Substitutions in a two-helix minibinder against a putative anti-sigma regulatory factor from Desulfococcus

The starting design is a 64-residue minibinder that lays two helices against the target, a putative anti-sigma regulatory factor (a serine/threonine protein kinase) from Desulfococcus. A structure prediction model produced every pose and binding outcome described here; none of it was measured in a lab.

Target sequence: MGRHQTGFQLRNDLSELETLRTELERFKVKADIPEKTLLEINLILDELFTNIVSCGYRDGEEHWVKITLCRERDVLTLCVRDDGVPFNPTELPEPDRCCPMEERRIGGMGILLIRRLTDEMTYHRTDTDNVVTLRKNLPQPIRT

Starting design: NFFFDYIYLQLLKQLLLILLNSSNTEAMKKAYDMYRKVKVRLIRKRFRSRKKKSEEEIFEIIEE

A model of the two together, with the target as the first chain:
Amino acid sequence: MGRHQTGFQLRNDLSELETLRTELERFKVKADIPEKTLLEINLILDELFTNIVSCGYRDGEEHWVKITLCRERDVLTLCVRDDGVPFNPTELPEPDRCCPMEERRIGGMGILLIRRLTDEMTYHRTDTDNVVTLRKNLPQPIRT
Amino acid sequence: NFFFDYIYLQLLKQLLLILLNSSNTEAMKKAYDMYRKVKVRLIRKRFRSRKKKSEEEIFEIIEE
């Protein structure tokens, strides 16, 4: 398989989790992603997206989260970009100071889960956007 | 309630971590679906709580 890429946008609303599932299923077929790998990717992106929706915006306005997936050979690269408040998921969680502890940690699996499921996670902030990049090696089929 | 759902979410997280090391994809999918439902329910409860607090703060400002 060569190089396969897709990109899409999700509104900052929890109803978009179904759109995310649908887009991932399309990418699975296009890029020949194993079923278990797709479940892991869905879990990773659900965690990142729900944290952005839950914590990233206070203005009540419509915002968009941009997601790119690319498979090249056996390496999968995911990129998640949002225009919310600065938040680096690779560091210790910085809960919203205004929120009760239980609300701060609803996403709970956070960085520990994502680090277990990926081979690399990097973060940078532009003037306006958080950008998270993840790399995941795909399992090799056993031959012989 | 909030506390029960929060504890339930933590238990589902531990189950998922165990299942990620297994070959049982069907069990993993079932656990993930429940985790997702509970997490969405908790986040929606957070939004309702934040909206109620904001409305109380506005009411206090108006009375001044």
């Amino acid at each position: 398989m060569g190089r396969h890429q897709t990109g899409f946008q999700l509104r900052n609303d929890l109803s978009e989790l179904e759109t995310l599932r649908t887009e991932l299923e399309r990418f699975k077929v296009k890029a020949d992603i194993p079923e278990k790998t797709l479940l892991e990717i869905n879990l990773i992106l659900d965690e990142l997206f729900t944290n952005i929706v839950s914590c990233g915006y206070r203005d009540g306005e419509e915002h968009w989260v941009k997601i790119t997936l690319c498979r090249e050979r056996d390496v999968l690269t995911l990129c998640v970009r949002d225009d919310g408040v600065p938040f680096n998921p690779t560091e210790l969680p910085e809960p919203d100071r205004c929120c009760p502890m239980e609300e701060r940690r609803i996403g709970g699996m956070g960085i520990l889960l994502i680090r277990r499921l990926t081979d690399e996670m990097t973060y940078h902030r532009t003037d306006t956007d958080n950008v998270v990049t993840l790399r995941k090696n795909l399992p090799q089929p056993i031959r012989t | 309630n909030f506390f029960f759902d929060y504890i339930y979410l933590q238990l589902l997280k531990q189950l998922l971590l165990i299942l990620l090391n297994s070959s049982n994809t069907e069990a993993m999918k079932k656990a993930y679906d429940m985790y997702r439902k509970v997490k969405v329910r908790l986040i929606r409860k957070r939004f309702r709580s934040r909206k109620k607090k904001s409305e109380e703060e506005i009411f206090e400002i108006i009375e001044e």

In the starting pose, the binder's helix 1 runs along a greasy strip of the target: Y6 on R105, L9 on I106, K13 on M109, L17 on L113 and R116, and L20 on L117. Helix 2 covers a more mixed surface. M28 sits on K36 and L39, Y32 on N42 and L43, and F47 on V53 and S54, while D33 pairs with R21, R36 with D46, and K39 with E47. Below, "the parent" means the best candidate so far, and a candidate replaces it only if it is predicted to bind better.

The first candidate carried two substitutions on helix 2, D to S at position 33 and R to N at position 46. Predicted outcome: loss of affinity, so the parent stayed. D33 had a salt bridge with the target's R21, and S33 held no steady contact. R46 had hydrogen-bonded to S54 and packed on E103 and I106, whereas N46 only grazed P100 and E103. The likely reason is lost charge pairing and reach, though the two changes can't be separated.

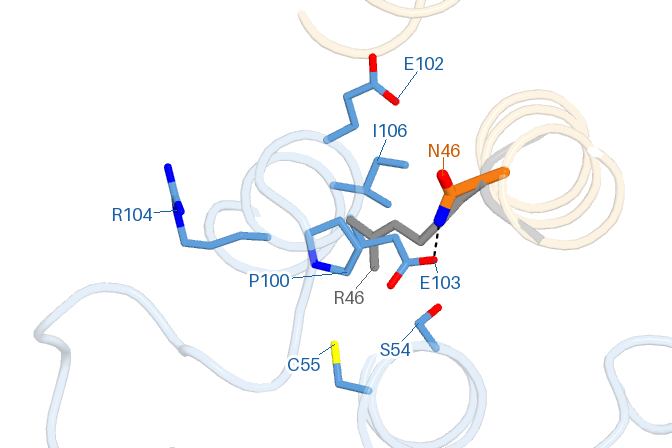
R to N at position 46, with the old side chain in gray, the new one in orange and target residues including S54, E103 and I106 in blue. Throughout, dashed lines are the polar contacts of just the one model drawn; the text counts only contacts that most of the models share.

Next came K to L at position 13 on helix 1 and F to H at position 47 on helix 2. Relative to the parent, the pair was predicted to be neutral, and the parent was kept. L13 still packed on the target's M109 and added L113, as a greasy side chain might. H47 kept V53 but lost S54, and L9 let go of I106. Gains and losses may simply have offset each other.

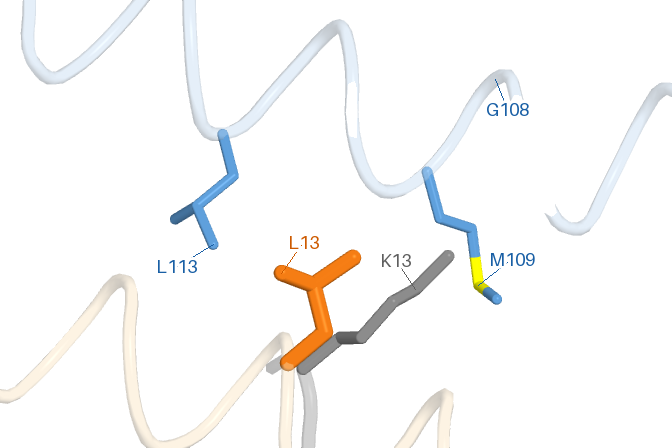
K to L at position 13, shown with target residues G108, M109 and L113.

The following candidate combined R to F at position 36 with K to R at position 39, both on helix 2. As far as binding the target goes, the model called this detrimental, and the parent stayed. In the parent, R36 had a salt bridge with D46 and K39 had one with E47, plus a hydrogen bond to T50. The model gave no trustworthy placement for the new side chains. Phenylalanine can't pair with D46, which may be part of the problem, but K to R keeps the charge and its share is unknown.

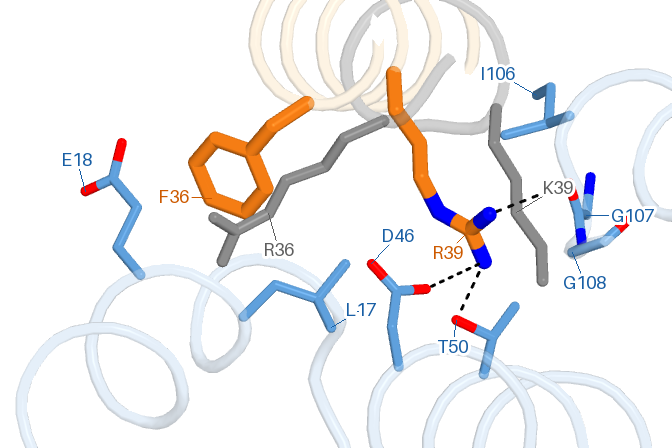
K to R at position 39 and R to F at position 36, shown with target residues including L17, E18, D46 and T50.

Then F to K at position 2, T to Y at position 25 and I to Q at position 43 were tried together. Predicted binding went down, and the parent was unchanged. F2 had no steady contact to lose, and T25 only brushed E35, K36 and L39. I43 was the one properly seated, on the target's L14 and T50. A polar glutamine probably suits L14 less well, but the pose was too uncertain to show what happened, or which substitution mattered most.

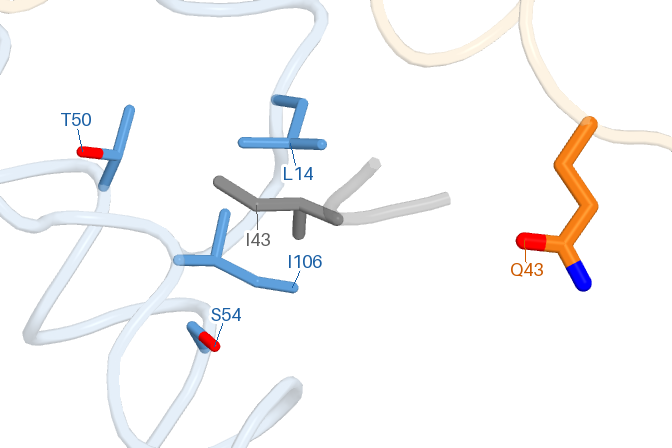
I to Q at position 43, laid onto the earlier design's pose, with target residues L14, T50, S54 and I106.

F to S at position 2 plus M to R at position 28 is worth a look, because the model expected it to impair binding to the target. The parent stayed. M28, near the start of helix 2, had packed on K36 and L39. An arginine there puts positive charge beside the target's lysine, a plausible source of trouble, although this pose was also unreliable and position 2 changed as well.

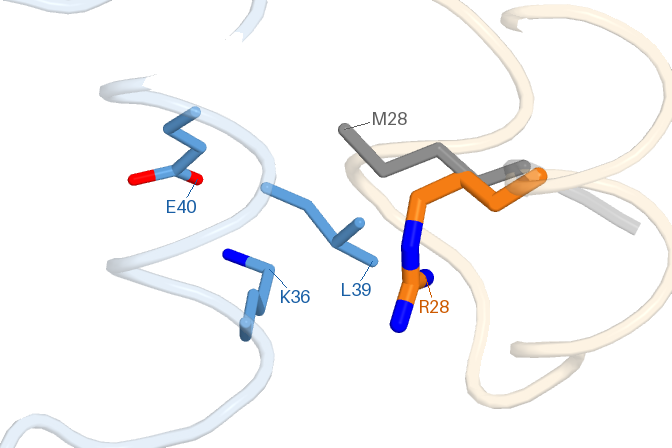
M to R at position 28, shown with target residues K36, L39 and E40.

The next candidate had K to G at position 13 and R to S at position 46. From what the model says, this pair likely enhances binding, and it became the new parent. G13 made only light contact with M109 and L113, but Q14 now packed on M109, and L16 and Y35 on L113. S46 swapped the old bond to S54 for a hydrogen bond to E103. Perhaps losing the lysine let its neighbors settle onto the greasy strip, but the two substitutions were never tested apart.

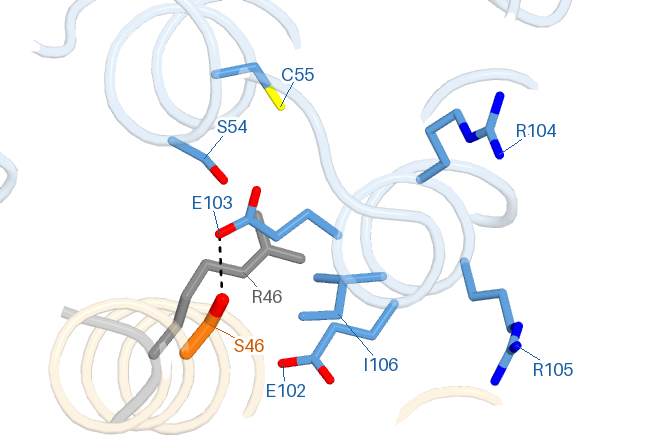
R to S at position 46, shown with target residues including S54, E103, R105 and I106.

L to F at position 9 was tried alone. Predicted outcome: no change in affinity, so the parent was kept. On helix 1, L9 packed on the target's I106. F9 held that contact and reached M109 too, but Q14 lost its own contact with M109. The larger ring seems to have taken over a spot that was already covered.

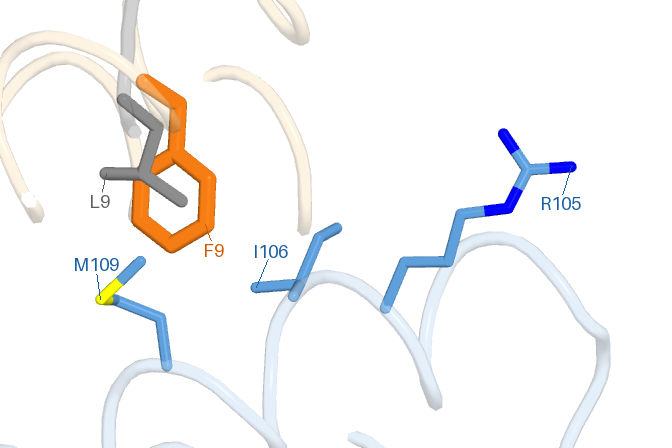
L to F at position 9, shown with target residues R105, I106 and M109.

Another candidate brought M to F at position 28, I to L at position 43 and E to P at position 64. Relative to the parent, it was predicted to be beneficial, and all three substitutions were carried forward. F28 kept K36 and L39 and added E40. L43 stayed on L14, T50 and I106, trading S54 for E103. Position 64, at the tail, touched nothing before or after. The broader aromatic face at 28 may have helped, but this trio alone can't prove it.

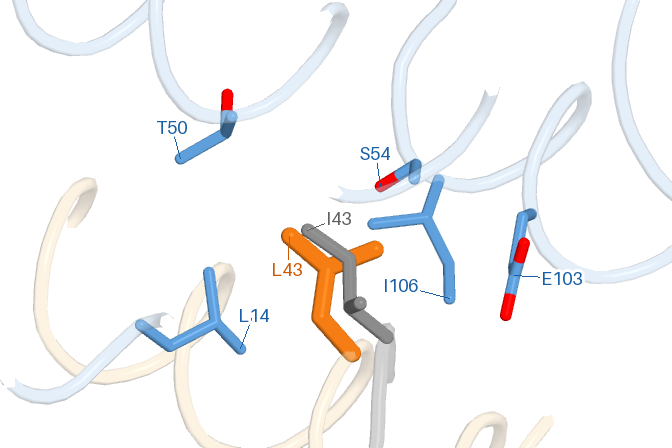
I to L at position 43, shown with target residues L14, T50, S54, E103 and I106.

R to L at position 36 and R to G at position 44 followed, both on helix 2. As far as binding the target goes, the prediction was detrimental, and the parent held. R36 had been hydrogen-bonding to the backbone of the target's L17, and L36 merely packed on D46. R44 had packed on L14, and G44 had no side chain to do so. Leaving an acidic residue facing a greasy one is a likely cost, with the loss at 44 mixed in.

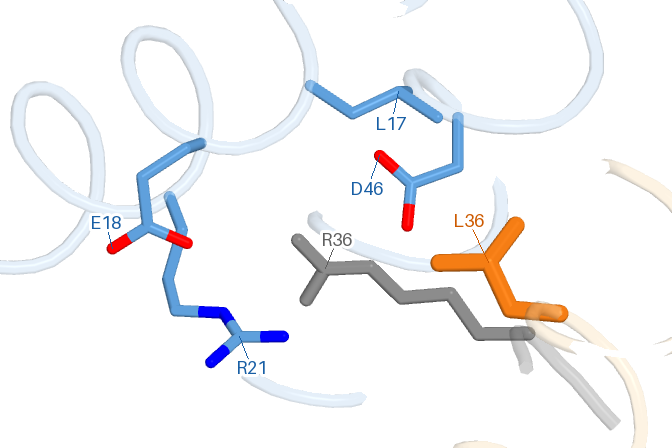
R to L at position 36, shown with target residues L17, E18, R21 and D46.

Y to F at position 32 was a single substitution in the middle of helix 2. Predicted binding went up, and F32 joined the parent. Y32 had hydrogen-bonded to N42 and D46 while packing on N42 and L43. F32 gave up those bonds but packed on N42, L43 and D46. The inference is that the hydroxyl's bonds didn't repay the cost of burying a polar group.

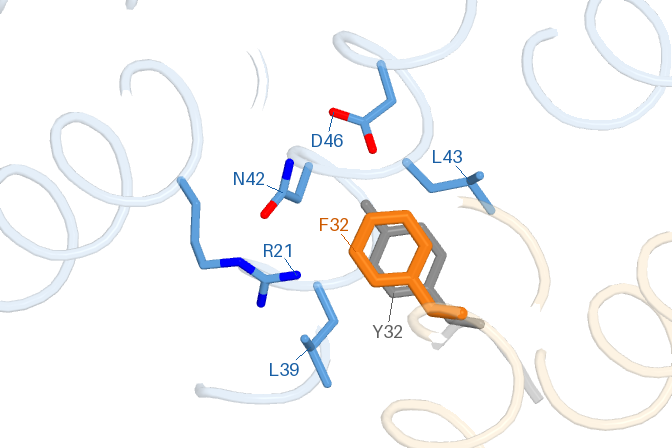
Y to F at position 32, shown with target residues R21, L39, N42, L43 and D46.

F to M at position 28 put the original residue back, alone this time. It's worth a look because it was predicted to impair binding, so the parent kept F28. M28 still packed on K36 and L39 but lost E40, and nearby T25 lost K36. With nothing else changed, this points to the aromatic ring itself as useful here, probably through its broader surface.

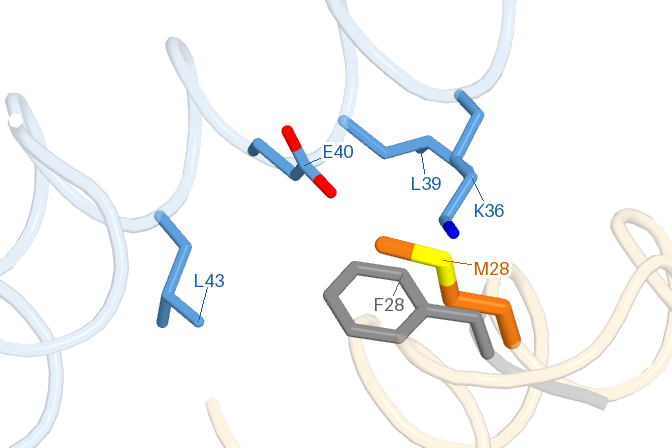
F to M at position 28, shown with target residues K36, L39, E40 and L43.

The next candidate stacked G to D at position 13, F to Q at position 28 and F to N at position 47. From what the model says, this likely diminishes binding by a large margin, and the parent was untouched. Q28 only skimmed K36 and L39, N47 lost L14, V53 and S54, and D13 held nothing steady. Y6 also came off R105 and I106. Replacing two aromatic anchors with polar side chains is the likeliest cause, though the shares can't be split.

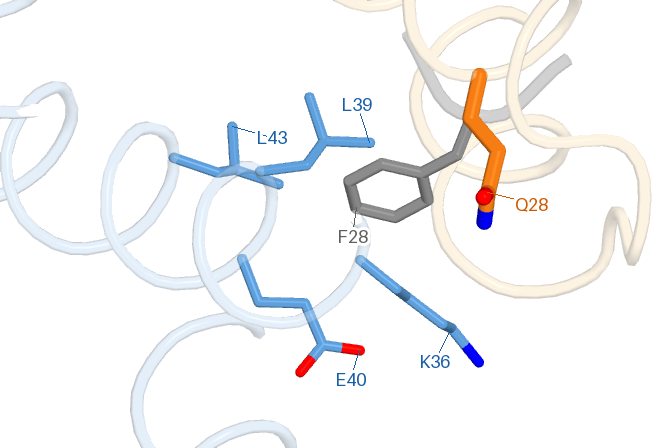
F to Q at position 28, shown with target residues K36, L39, E40 and L43.

F to L at position 2 and Q to E at position 10 both sat on helix 1. Predicted outcome: no real change in affinity, and the parent stayed. F2 had only grazed E102 and I106, and L2 held nothing steady. Q10 had brushed R105 and M109, and E10 touched only M109, lightly. Neither position was contributing much, which probably explains the flat result.

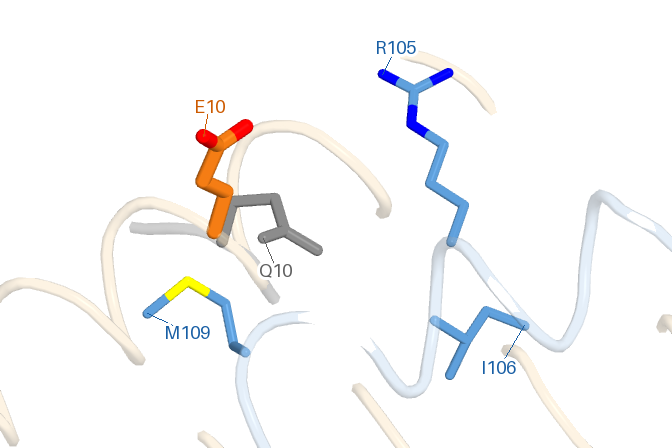
Q to E at position 10, shown with target residues R105, I106 and M109.

L to I at position 20 and K to R at position 29 came next. Relative to the parent, the pair was predicted to be beneficial, and both were carried forward. I20, at the end of helix 1, kept its packing on L117 and its backbone hydrogen bond to K36. At 29, the lysine had packed on L39 with its charge near the target's R21, while R29 packed on E35 and L39 and formed a salt bridge with E35. That new charge pair is the likelier source of the gain, but the two weren't separated.

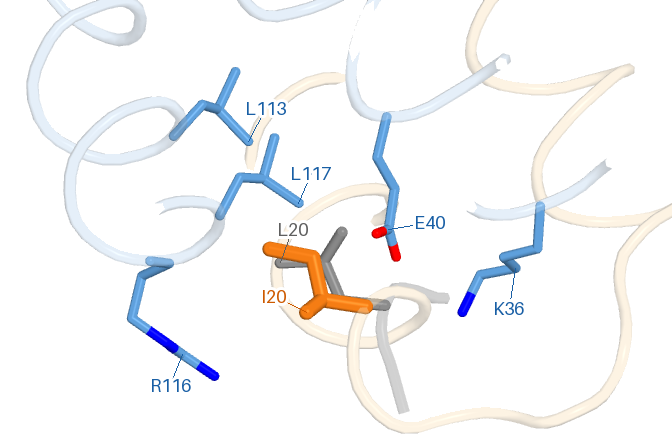
L to I at position 20, shown with target residues K36, E40, L113, R116 and L117.

Then F to L at position 2, F to Y at position 28 and F to W at position 32 were combined. As far as binding the target goes, this was predicted to be strongly detrimental, and the parent stayed. L2 lost I106, Y28 lost K36 and W32 lost D46, while D33 dropped its salt bridge with R21. A bulkier ring at 32 may have disturbed its surroundings, but the contacts don't settle which substitution did the damage.

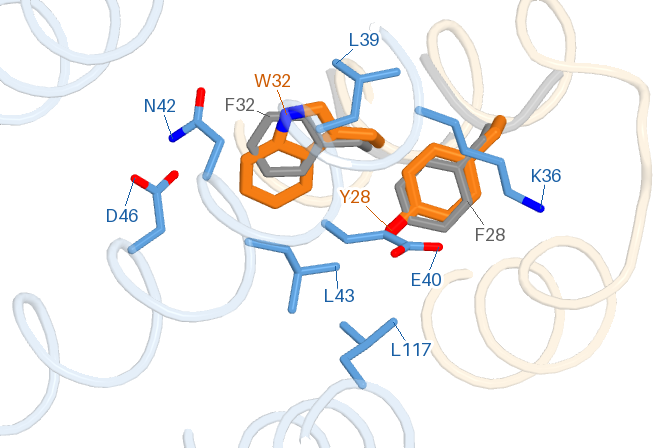
F to Y at position 28 and F to W at position 32, shown with target residues including K36, L39, E40, N42, L43 and D46.

F to E at position 3 was tried alone, near the start of helix 1. Predicted binding stayed put, and so did the parent. F3 had touched nothing steadily, whereas E3 formed a salt bridge with the target's R105. Against that, R36 lost its hydrogen bond to the backbone of L17, which may have cancelled the benefit.

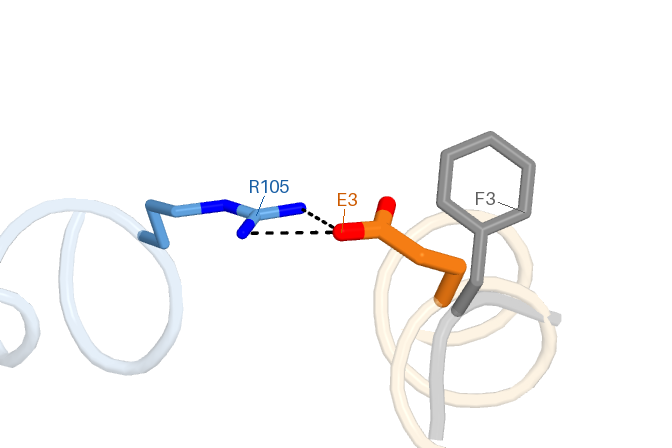
F to E at position 3, shown with target residue R105.

Q to M at position 10 was paired with S to K at position 49. The model didn't expect it to move binding, and the parent was kept. M10 packed properly on M109, where Q10 had only brushed it, but L17 let go of the same residue. K49, like S49, made no steady contact. As with L9 to F, a new greasy contact on M109 seems to have replaced an old one.

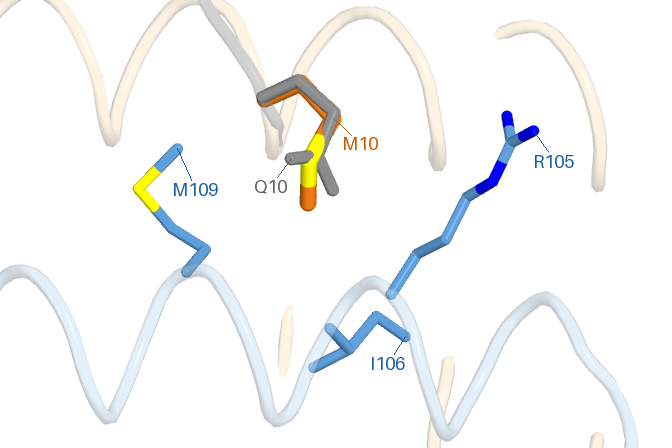
Q to M at position 10, shown with target residues R105, I106 and M109.

That leaves the parent from the L20 to I and K29 to R candidate as the overall best. It is predicted to bind far better than the starting design, in a confidently modelled pose, and differs from it by K13G, L20I, M28F, K29R, Y32F, I43L, R46S and E64P.

Final design: NFFFDYIYLQLLGQLLLILINSSNTEAFRKAFDMYRKVKVRLLRKSFRSRKKKSEEEIFEIIEP

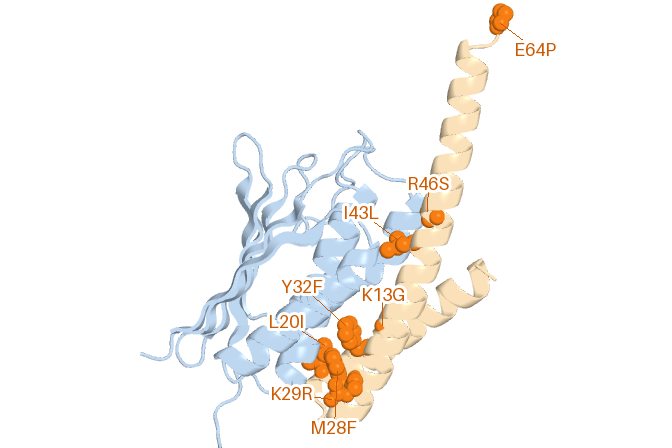
The whole final complex, with the target in pale blue, the binder in pale orange and the side chains that differ from the start as orange spheres.

So what does this target want from a binder? The predictions favor a helix 2 that alternates greasy anchors with well-placed charges. Phenylalanine looks best at 28, over K36, L39 and E40: going back to methionine hurt on its own, and arginine, glutamine and tyrosine all appeared in losing combinations. Phenylalanine also looks best at 32, over N42, L43 and D46, where it beat tyrosine directly; tryptophan appeared only in a candidate that fell badly. At 43, leucine came in with a winning group and glutamine with a losing one, so keep it greasy near L14 and I106. At 47, phenylalanine is the safe choice: histidine was tolerated in a pair, but asparagine was part of a large loss.

For charge, keep arginine at 36, facing E18 and D46, since both greasy replacements were in losing pairs. Aspartate at 33 answers R21, lysine at 39 answers E47, and arginine at 29 can pair with E35, though none of these was tested alone. Serine at 46 bonds to E103 and came in with a winning pair.

Helix 1 mostly needs to stay greasy where it meets I106, M109, L113 and L117, with L17 and I20 as its main anchors. Positions 3, 9 and 10 gave flat results, so extra contacts there don't seem to buy much. Glycine works at 13, while aspartate there appeared only in a large loss. Above all, avoid polar side chains at the aromatic anchors and greasy ones opposite the target's acidic residues.